Client: The target is a bacterial addiction module toxin of the HicA family: MEQDSRKIIAKLKRDGFELVKVKGSHHKFKKDGKVVIVPHPKKNLPIGTARSIAQQAGWLKKGEEE

The starting antibody Fv, numbered sequentially along each chain, is: VH: QVQLVQSGAEVKKPGSSVKVSCKASGGSIRDFIISWVRQAPGQGLEWMGWILLLVDLTNYAQKFQGRVIITADESSNTAYMELNSLKSEDTAVYYCAKLNGDDDDDDGEGELTGLGIWGQGTMVTVSS VL: DIVLTQTPLSLPVSLGDQASISCRSSQSIDPNDDDSYLHWYLQKPGQSPKLLIYKFSNRFSGVPDRFSGSGSGTDFTLKISRVEAEDLGVYFCSQEDERMRFTFGAGTKLELK

Predicted starting complex, target first:
């Protein structure tokens, strides 16, 4: 699971998410009704936060979890 | 205190390009959302685009897509706007402006909204 | 694309008057949605624009309390309770969309009679 916010944002951009709002360190990305908020810059996000981001982005498929 | 200082006035021929600089002080341009806005003589304001270097993103107004390039250089703390294929209707004052934080936040961190800090403007004249 | 229509385009006043400037949008601007906001700017002669009111009704830092913003939906108003000489210039309403893109009204010139 990716925990580097720079790499997470790069993947969101590749998936077609657009930056919509910035509040402090929180960068909000949106695509087709999906909303993902990424604390940035953060080299090592807490694993629970990284998991929540992956779930919101639709990246959790292969038995990782729901 | 954040300040934005722009490069000097320019006179250009039709078909050429112009590159306007916007040097920031009082903070790192890496973290700023810098917009570019122009104003033709005696006319209103027209938004051209923004850059946020921290996430390597730009956003351009549809009217300028393909003609405008907005960049920033962290080492010089300077943003740039380049407008290509100049026409006489591109004669305007060009402003850079920084989105400002929302003062309503309890934790002192604000939503970036509204053009709160403006450069002094750069007159670009396109004439044959 | 949203269109902002300001009225009047020119507003002659005497010092000490109340002044009211209208901005109408072609689409609803909903403050309960993160999709867009309405702002007001003042440009004094020979100067850069300056932010006055952000997010409908919040006065920007250093803006006197004689300025107030109000409205919802498609109708928005900037009021000046007592016009001072330093208030003369062109007022622009502006819509900021969810992606931090801006549209401006054509401006209202506040000038002495």
């Amino acid at each position: 699971m990716e925990q580097d916010s720079r790499k997470i944002i790069a993947k969101l951009k590749r998936d077609g998410f657009e930056l919509v709002k910035v509040k402090g360190s929180h960068h909000k990305f949106k695509k087709d009704g999906k909303v993902v908020i990424v604390p940035h810059p953060k080299k090592n996000l807490p694993i629970g936060t990284a998991r929540s981001i992956a779930q919101q982005a639709g990246w959790l498929k292969k038995g990782e979890e729901e | 205190q954040v300040q934005l200082v722009q490069s000097g006035a320019e006179v250009k021929k039709p078909g050429s390009s112009v590159k306007v600089s916007c040097k920031a002080s009082g903070g790192s341009i890496r973290d700023f959302i810098i917009s570019w806005v122009r104003q033709a003589p005696g006319q209103g304001l027209e938004w051209m685009g923004w850059i946020l270097l921290l996430v390597d993103l730009t956003n351009y107004a549809q009217k300028f897509q393909g003609r405008v390039i907005i960049t920033a250089d962290e080492s010089s703390n300077t943003a740039y706007m380049e407008l290509n294929s100049l026409k006489s209707e591109d004669t305007a004052v060009y402003y850079c402006a920084k989105l400002n934080g929302d003062d309503d936040d309890d934790d002192g961190e604000g939503e970036l909204t509204g053009l709160g800090i403006w450069g002094q403007g750069t007159m670009v004249t396109v004439s044959s | 694309d949203i269109v902002l229509t300001q009225t009047p385009l020119s507003l002659p006043v005497s010092l000490g008057d109340q002044a009211s400037i209208s901005c109408r949008s072609s689409q609803s601007i909903d403050p309960n949605d993160d999709d867009s906001y309405l702002h007001w700017y003042l440009q004094k002669p020979g100067q850069s624009p300056k932010l006055l009111i952000y997010k409908f009704s919040n006065r920007f830092s250093g803006v006197p309390d004689r300025f107030s913003g109000s409205g919802s939906g498609t109708d928005f108003t900037l009021k000046i309770s007592r016009v001072e000489a330093e208030d003369l210039g062109v007022y622009f309403c502006s819509q900021e969309d969810e992606r931090m893109r801006f549209t401006f009204g054509a401006g209202t010139k506040l000038e002495l009679k």

Consultant: Every structure and effect here comes from a computed prediction, not a measurement.

Client: In the first round, is binding enhanced by VH V55->I with VL M100->F?

Consultant: Yes, it is predicted to be enhanced. In CDR-H2, I55 keeps valine's contact with target I9 and backbone hydrogen bond to K13, and also reaches L19. In CDR-L3, methionine touches target L19, whereas F100 lies along L19, V20 and K21. VL Y37 gains a hydrogen bond to target K21 as VL E96 loses its salt bridge there. Fuller hydrophobic cover of this strand probably helps, and both swaps carry forward.

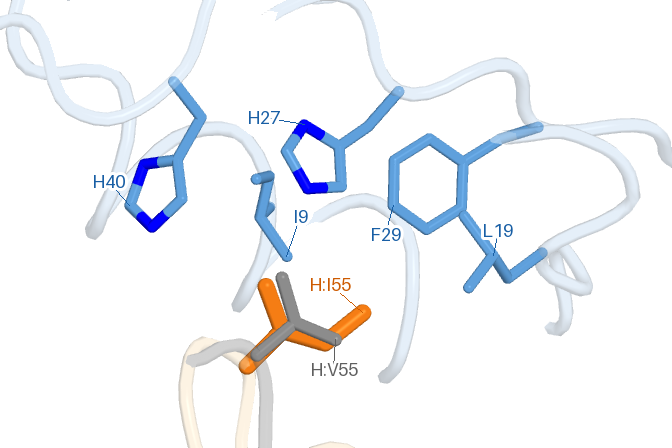
VH V55->I near target I9, L19 and F29, with the old side chain gray, the new one orange and target residues blue. Dashes in these pictures mark polar contacts in a single prediction; the text counts only contacts that most of the models share.

Client: If that design carried VL D34->W and R99->W, would binding get stronger?

Consultant: No, it is expected to weaken sharply, and the model cannot place the antibody reliably. D34 in CDR-L1 only grazes target K21, but R99 rests against E18 and forms a salt bridge with it. Tryptophan cannot supply that charge, which may contribute. Neither swap stays.

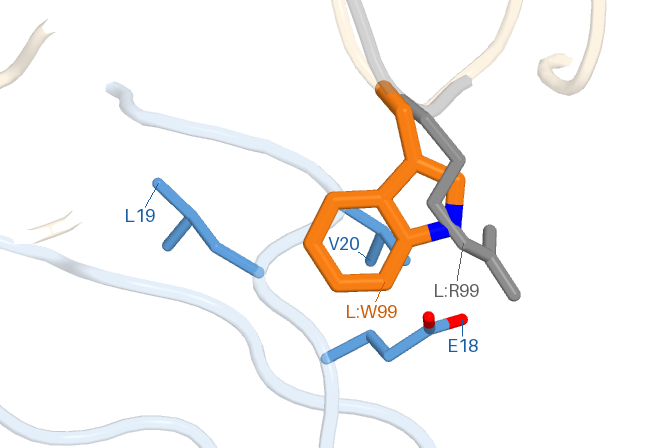
VL R99->W laid onto the earlier pose, beside target E18, L19 and V20.

Client: Do VH L54->N and VL D34->R make it stick better?

Consultant: Yes, predicted binding improves. Position 54 trades packing against target H40 for a backbone hydrogen bond, and VH I55 gains contact with H27 and H40. However, R34 puts positive charge near target K21, which loses its bonds to VH E111 and VL Y37. The contacts do not clearly explain the gain, but this becomes the best design so far.

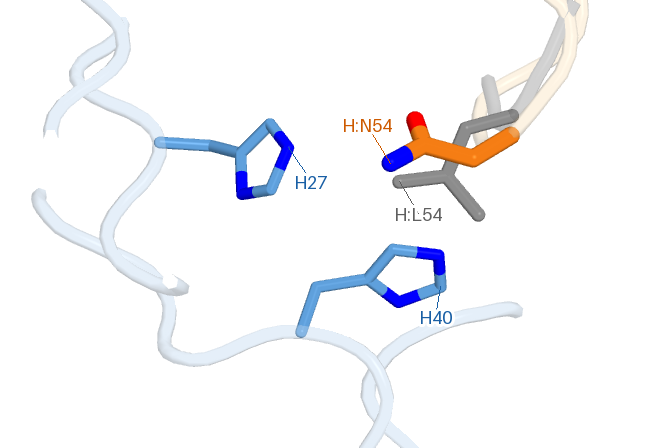
VH L54->N with target H27 and H40.

Client: Do VH E109->W and VL R34->W strengthen or weaken the complex?

Consultant: They weaken it greatly in the prediction, leaving no dependable bound arrangement. E109 in CDR-H3 lies against target K23, and R34 is near K21. Large aromatic rings may suit these lysines poorly. W34 appears in both losses so far, though never alone. Both swaps are dropped.

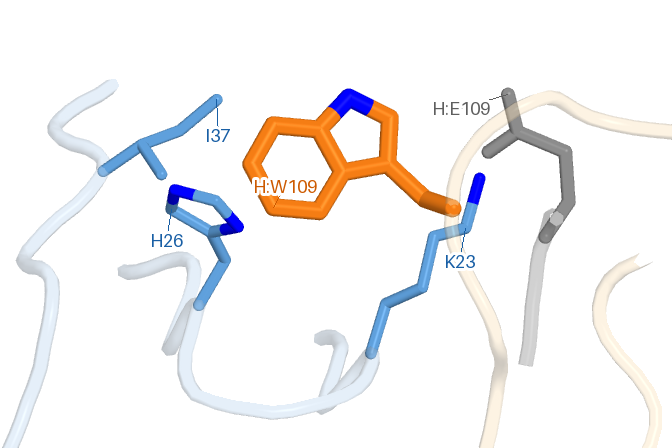
VH E109->W laid onto the earlier pose, near target K23, H26 and I37.

Client: For VH L52->Y with VL D35->L, which way does binding move?

Consultant: Upward, by prediction. L52 only brushes target L19, V22 and H27. Tyrosine settles against L19 and H27 and hydrogen bonds to H27, suiting a spot that is part greasy, part polar. VH I55 shifts from the histidines to target F29, and VH N54 hydrogen bonds to H40. VL position 35 hardly meets target K30 before or after, so tyrosine is the likelier contributor. Both join the best design so far.

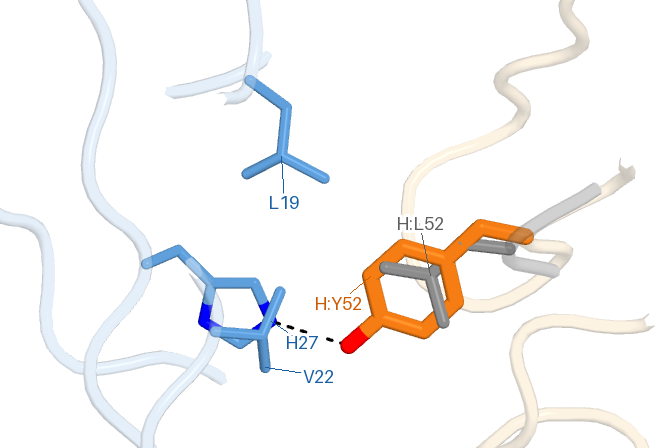
VH L52->Y among target L19, V22 and H27.

Client: Is binding enhanced by VH N54->D with VH E111->Q?

Consultant: No, the model has it diminished. D54 keeps a hydrogen bond to target H40 and adds a salt bridge to R6, but that arginine is now near VH R30. Neutral Q111 touches target K21 and K23 without glutamate's salt bridge to K21. VH I55 also leaves target L19 and F29, and VH G110 loses its backbone bond to G24. These costs seem to outweigh the new pairing, so neither swap stays.

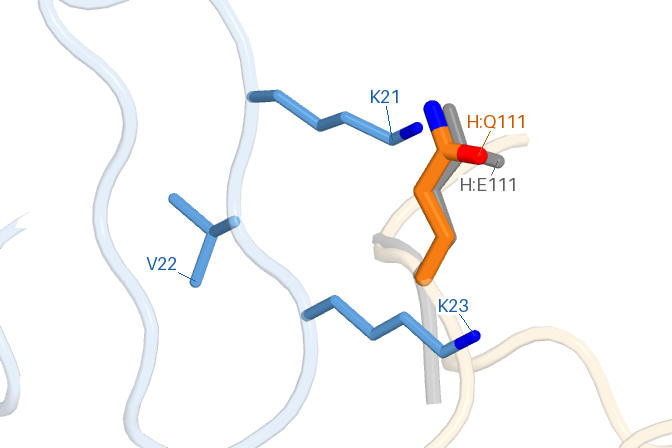
VH E111->Q beside target K21, V22 and K23.

Client: With VH N54->L and VH G110->A, would binding get stronger?

Consultant: No, it is expected to stay about the same. Leucine packs against target H40 and hydrogen bonds to it through the backbone, apparently a fair substitute for asparagine's bond. A110 preserves glycine's main-chain bond to G24, in a target loop. The best design so far stands.

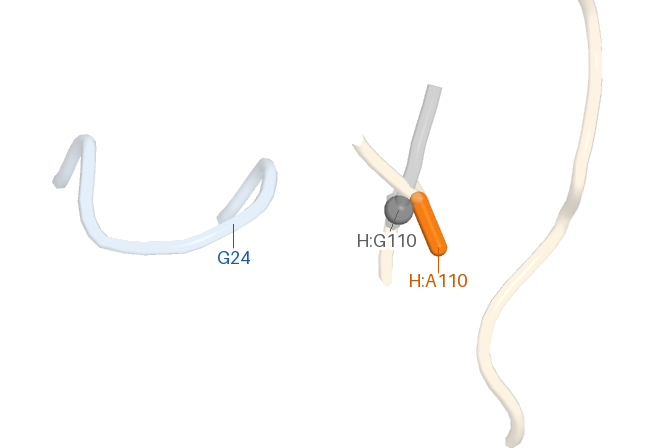
VH G110->A at target G24.

Client: Does pairing VH G110->A with VH G114->A make it stick better?

Consultant: No, predicted binding stays roughly where it was. The backbone bond from position 110 to target G24 persists, and CDR-H3 position 114 has no lasting target contact as either residue. The added methyl groups seem tolerated but idle, and are not kept.

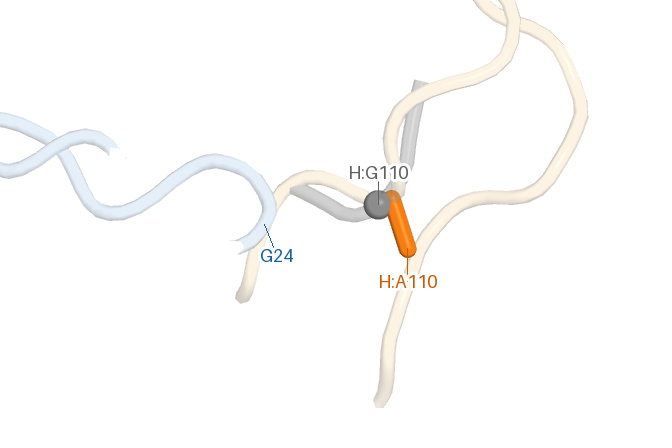
VH G110->A next to target G24.

Client: Does VH G110->A with VL L35->K strengthen or weaken the complex?

Consultant: Neither, in the model. A110 again holds target G24. Where leucine only skims target K30, K35 brings a like charge close, perhaps cheaply because flexible lysines can turn toward water. Nothing carries forward.

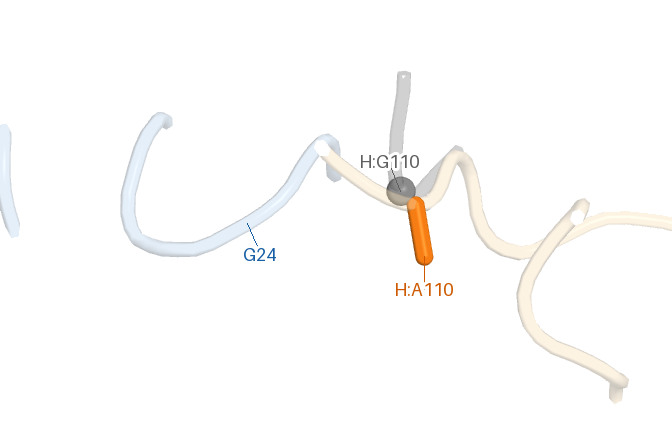
VH G110->A and target G24.

Client: What direction does binding take with VH L112->M and VL F100->W?

Consultant: Downward: modelled binding deteriorates. M112 retains leucine's packing and backbone bond with target V22. W100 covers target L19 through K21, as phenylalanine does, and extends to V22, while VH G110 loses its bond to G24. Crowding around V22 may disturb CDR-H3, so broader contact need not mean better fit. Both are set aside.

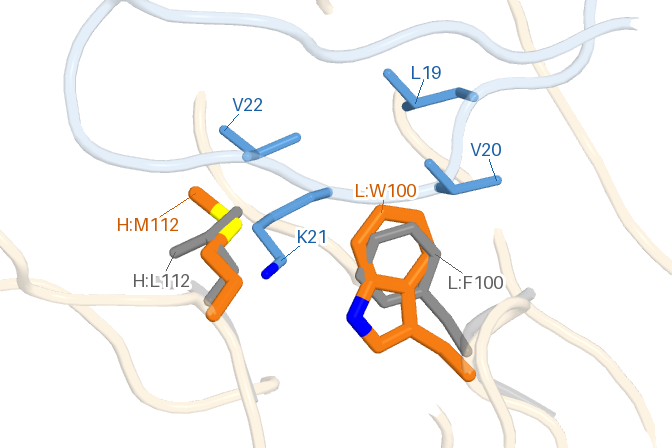
VL F100->W and VH L112->M along target L19, V20, K21 and V22.

Client: Is binding enhanced by VH N54->Y with VH G110->Y?

Consultant: No, it is predicted to be greatly diminished. Y54 rests on target H40 and P41 but gives up the hydrogen bond to H40. Y110 keeps the backbone bond to target G24, and VH E109 even gains a salt bridge to K23. The contacts hardly explain so large a drop, though the rings may strain these loops. Neither is kept.

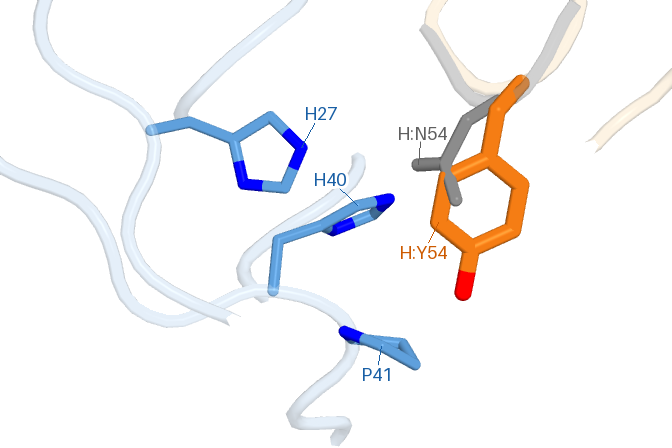
VH N54->Y near target H27, H40 and P41.

Client: If it carried VH I55->Y and VL R34->P, would binding get stronger?

Consultant: No, it is expected to be far weaker, with no trustworthy placement on the target. I55 nestles among target I9, L19 and F29, where tyrosine may be too long and polar. R34 scarcely reaches target K21, but proline could distort CDR-L1. Either might be responsible, and both go.

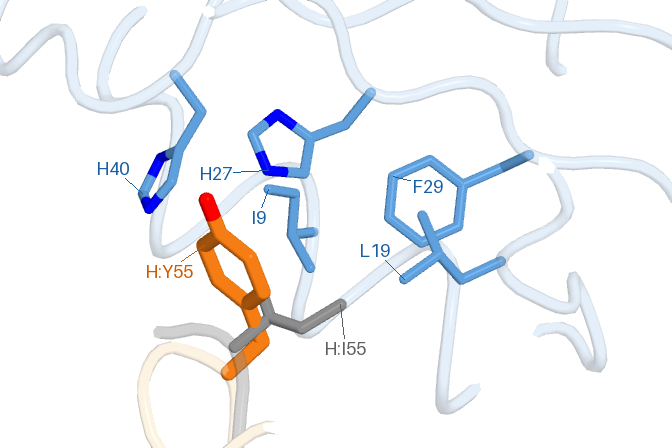
VH I55->Y among target I9, L19 and F29.

Client: Do VH L57->D and VH G110->W make it stick better?

Consultant: No, they make predicted binding worse. L57 helps cover target L19, whereas aspartate leaves it and touches K13 without forming a salt bridge. W110 leans on target G24 but loses the backbone bond. Either loss could matter, and the best design so far is unchanged.

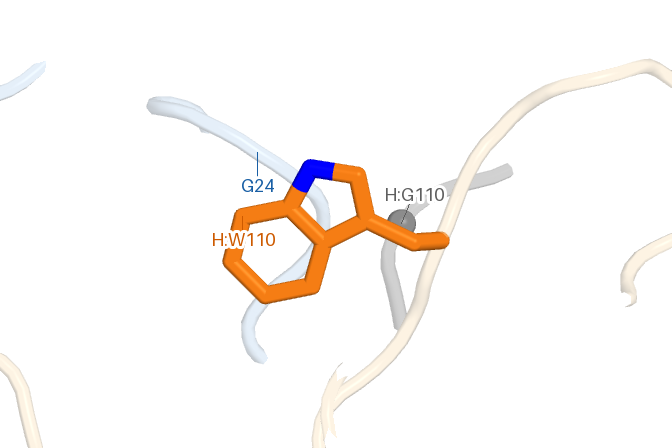
VH G110->W against target G24.

Client: Do VH N54->I and VH L57->K strengthen or weaken the complex?

Consultant: They weaken it severely in the prediction, and no reliable complex emerges. Isoleucine lacks asparagine's polar group for target H40, but so does the tolerated leucine, so its branching near the backbone is a more plausible issue. K57 replaces a hydrophobic partner of target L19 with a positive charge that K13 could repel. Neither stays.

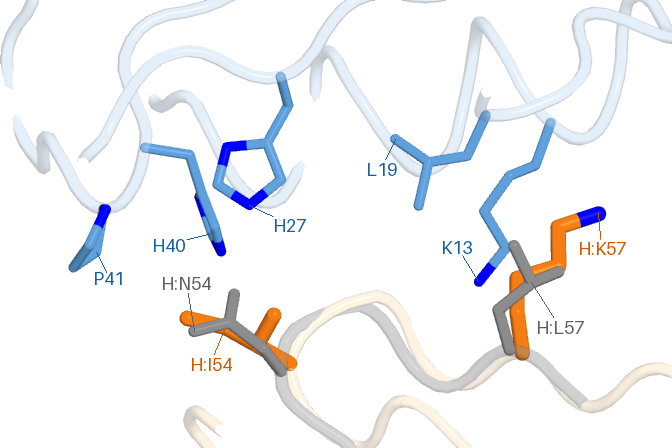
VH N54->I and L57->K laid onto the earlier pose, near target K13, L19 and H40.

Client: Which way does binding go with VH Y52->I and VH I55->L?

Consultant: Steeply downward, by prediction. I52 only grazes target L19 and loses tyrosine's packing and hydrogen bond with H27. L55 keeps target I9 and L19 but exchanges F29 for H27 and H40, and loses the backbone bond to K13. Shape and hydrogen bonding appear to matter here beyond hydrophobicity alone. Both are dropped.

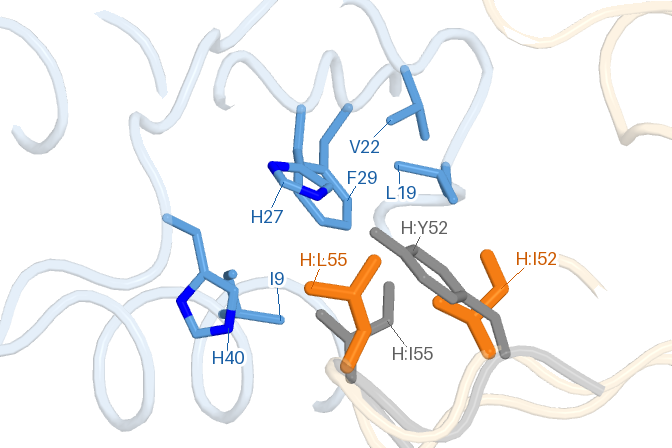
VH I55->L and Y52->I around target I9, L19, H27 and F29.

Client: Is binding enhanced by VH G110->S with VL F100->E?

Consultant: No, computed binding is much diminished. S110 maintains the bond to target G24. E100 forms a salt bridge with target K21, as does VL E96, but phenylalanine's cover of L19 and V20 disappears. Charge pairing probably cannot replace that hydrophobic contact, so neither swap is adopted.

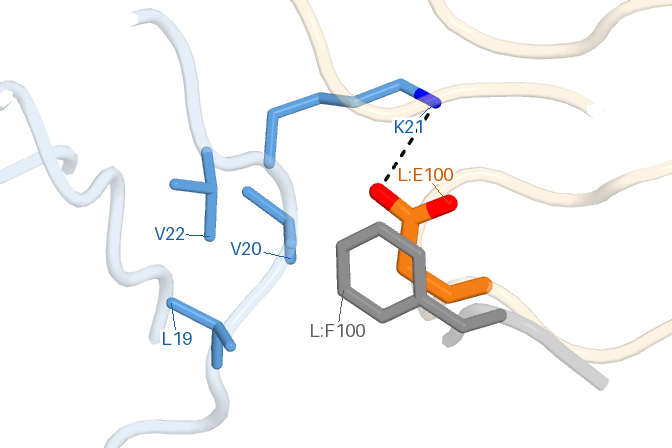
VL F100->E beside target L19, V20, K21 and V22.

Client: With VH G110->Y and VL F100->W, would binding get stronger?

Consultant: No, it is predicted to weaken markedly. Y110 retains the bond to target G24, and W100 again adds V22 to phenylalanine's contacts. The contacts offer no clear cause. Each swap also appears in an earlier loss, which hints at excess bulk without isolating either. Neither is kept.

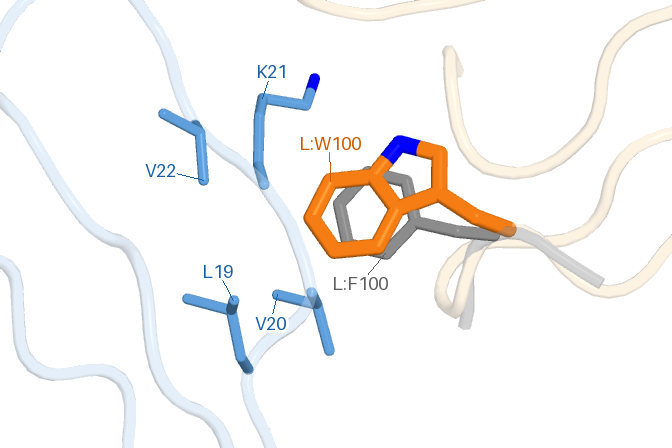
VL F100->W over target L19, V20, K21 and V22.

Client: Which design is best overall?

Consultant: The one from round five, with VH L52->Y, L54->N and V55->I, and VL D34->R, D35->L and M100->F. It is predicted to bind far better than the start, with a confidently modelled interface. Its sequence is: VH: QVQLVQSGAEVKKPGSSVKVSCKASGGSIRDFIISWVRQAPGQGLEWMGWIYLNIDLTNYAQKFQGRVIITADESSNTAYMELNSLKSEDTAVYYCAKLNGDDDDDDGEGELTGLGIWGQGTMVTVSS VL: DIVLTQTPLSLPVSLGDQASISCRSSQSIDPNDRLSYLHWYLQKPGQSPKLLIYKFSNRFSGVPDRFSGSGSGTDFTLKISRVEAEDLGVYFCSQEDERFRFTFGAGTKLELK

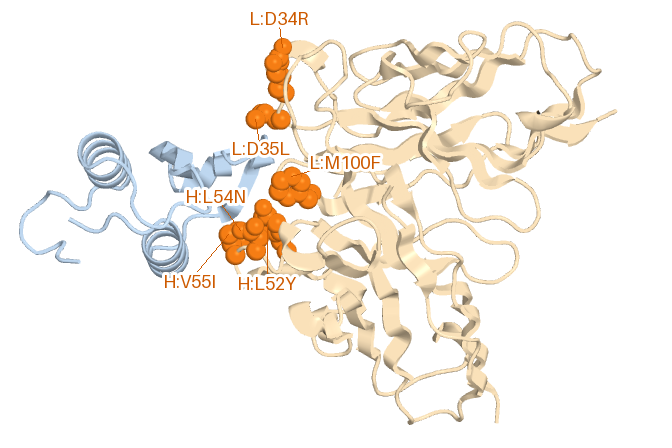
The whole final complex, with the target pale blue, the binder pale orange and side chains that differ from the start as orange spheres.

Client: What does this target want from a binder?

Consultant: The predictions favor well-fitted hydrophobic cover around target L19: isoleucine at VH 55 reaching I9 and F29, leucine at VH 57, phenylalanine at VL 100 along the strand, and tyrosine at VH 52, which also bonds to H27. VH 54 can meet target H40 with asparagine or leucine.

They favor keeping the CDR-H3 backbone paired with target V22 and G24, using leucine at VH 112 and glycine or alanine at VH 110. Complementary charges complete the interface: VH E111 with target K21, VL E98 with K30, and VL R99 with E18.

They disfavor large rings at VH 54, 55 and 110, tryptophan at VL 34 and 100, and charges replacing the hydrophobic partners of target L19. Since every swap comes with a partner, these preferences for individual positions remain inferences.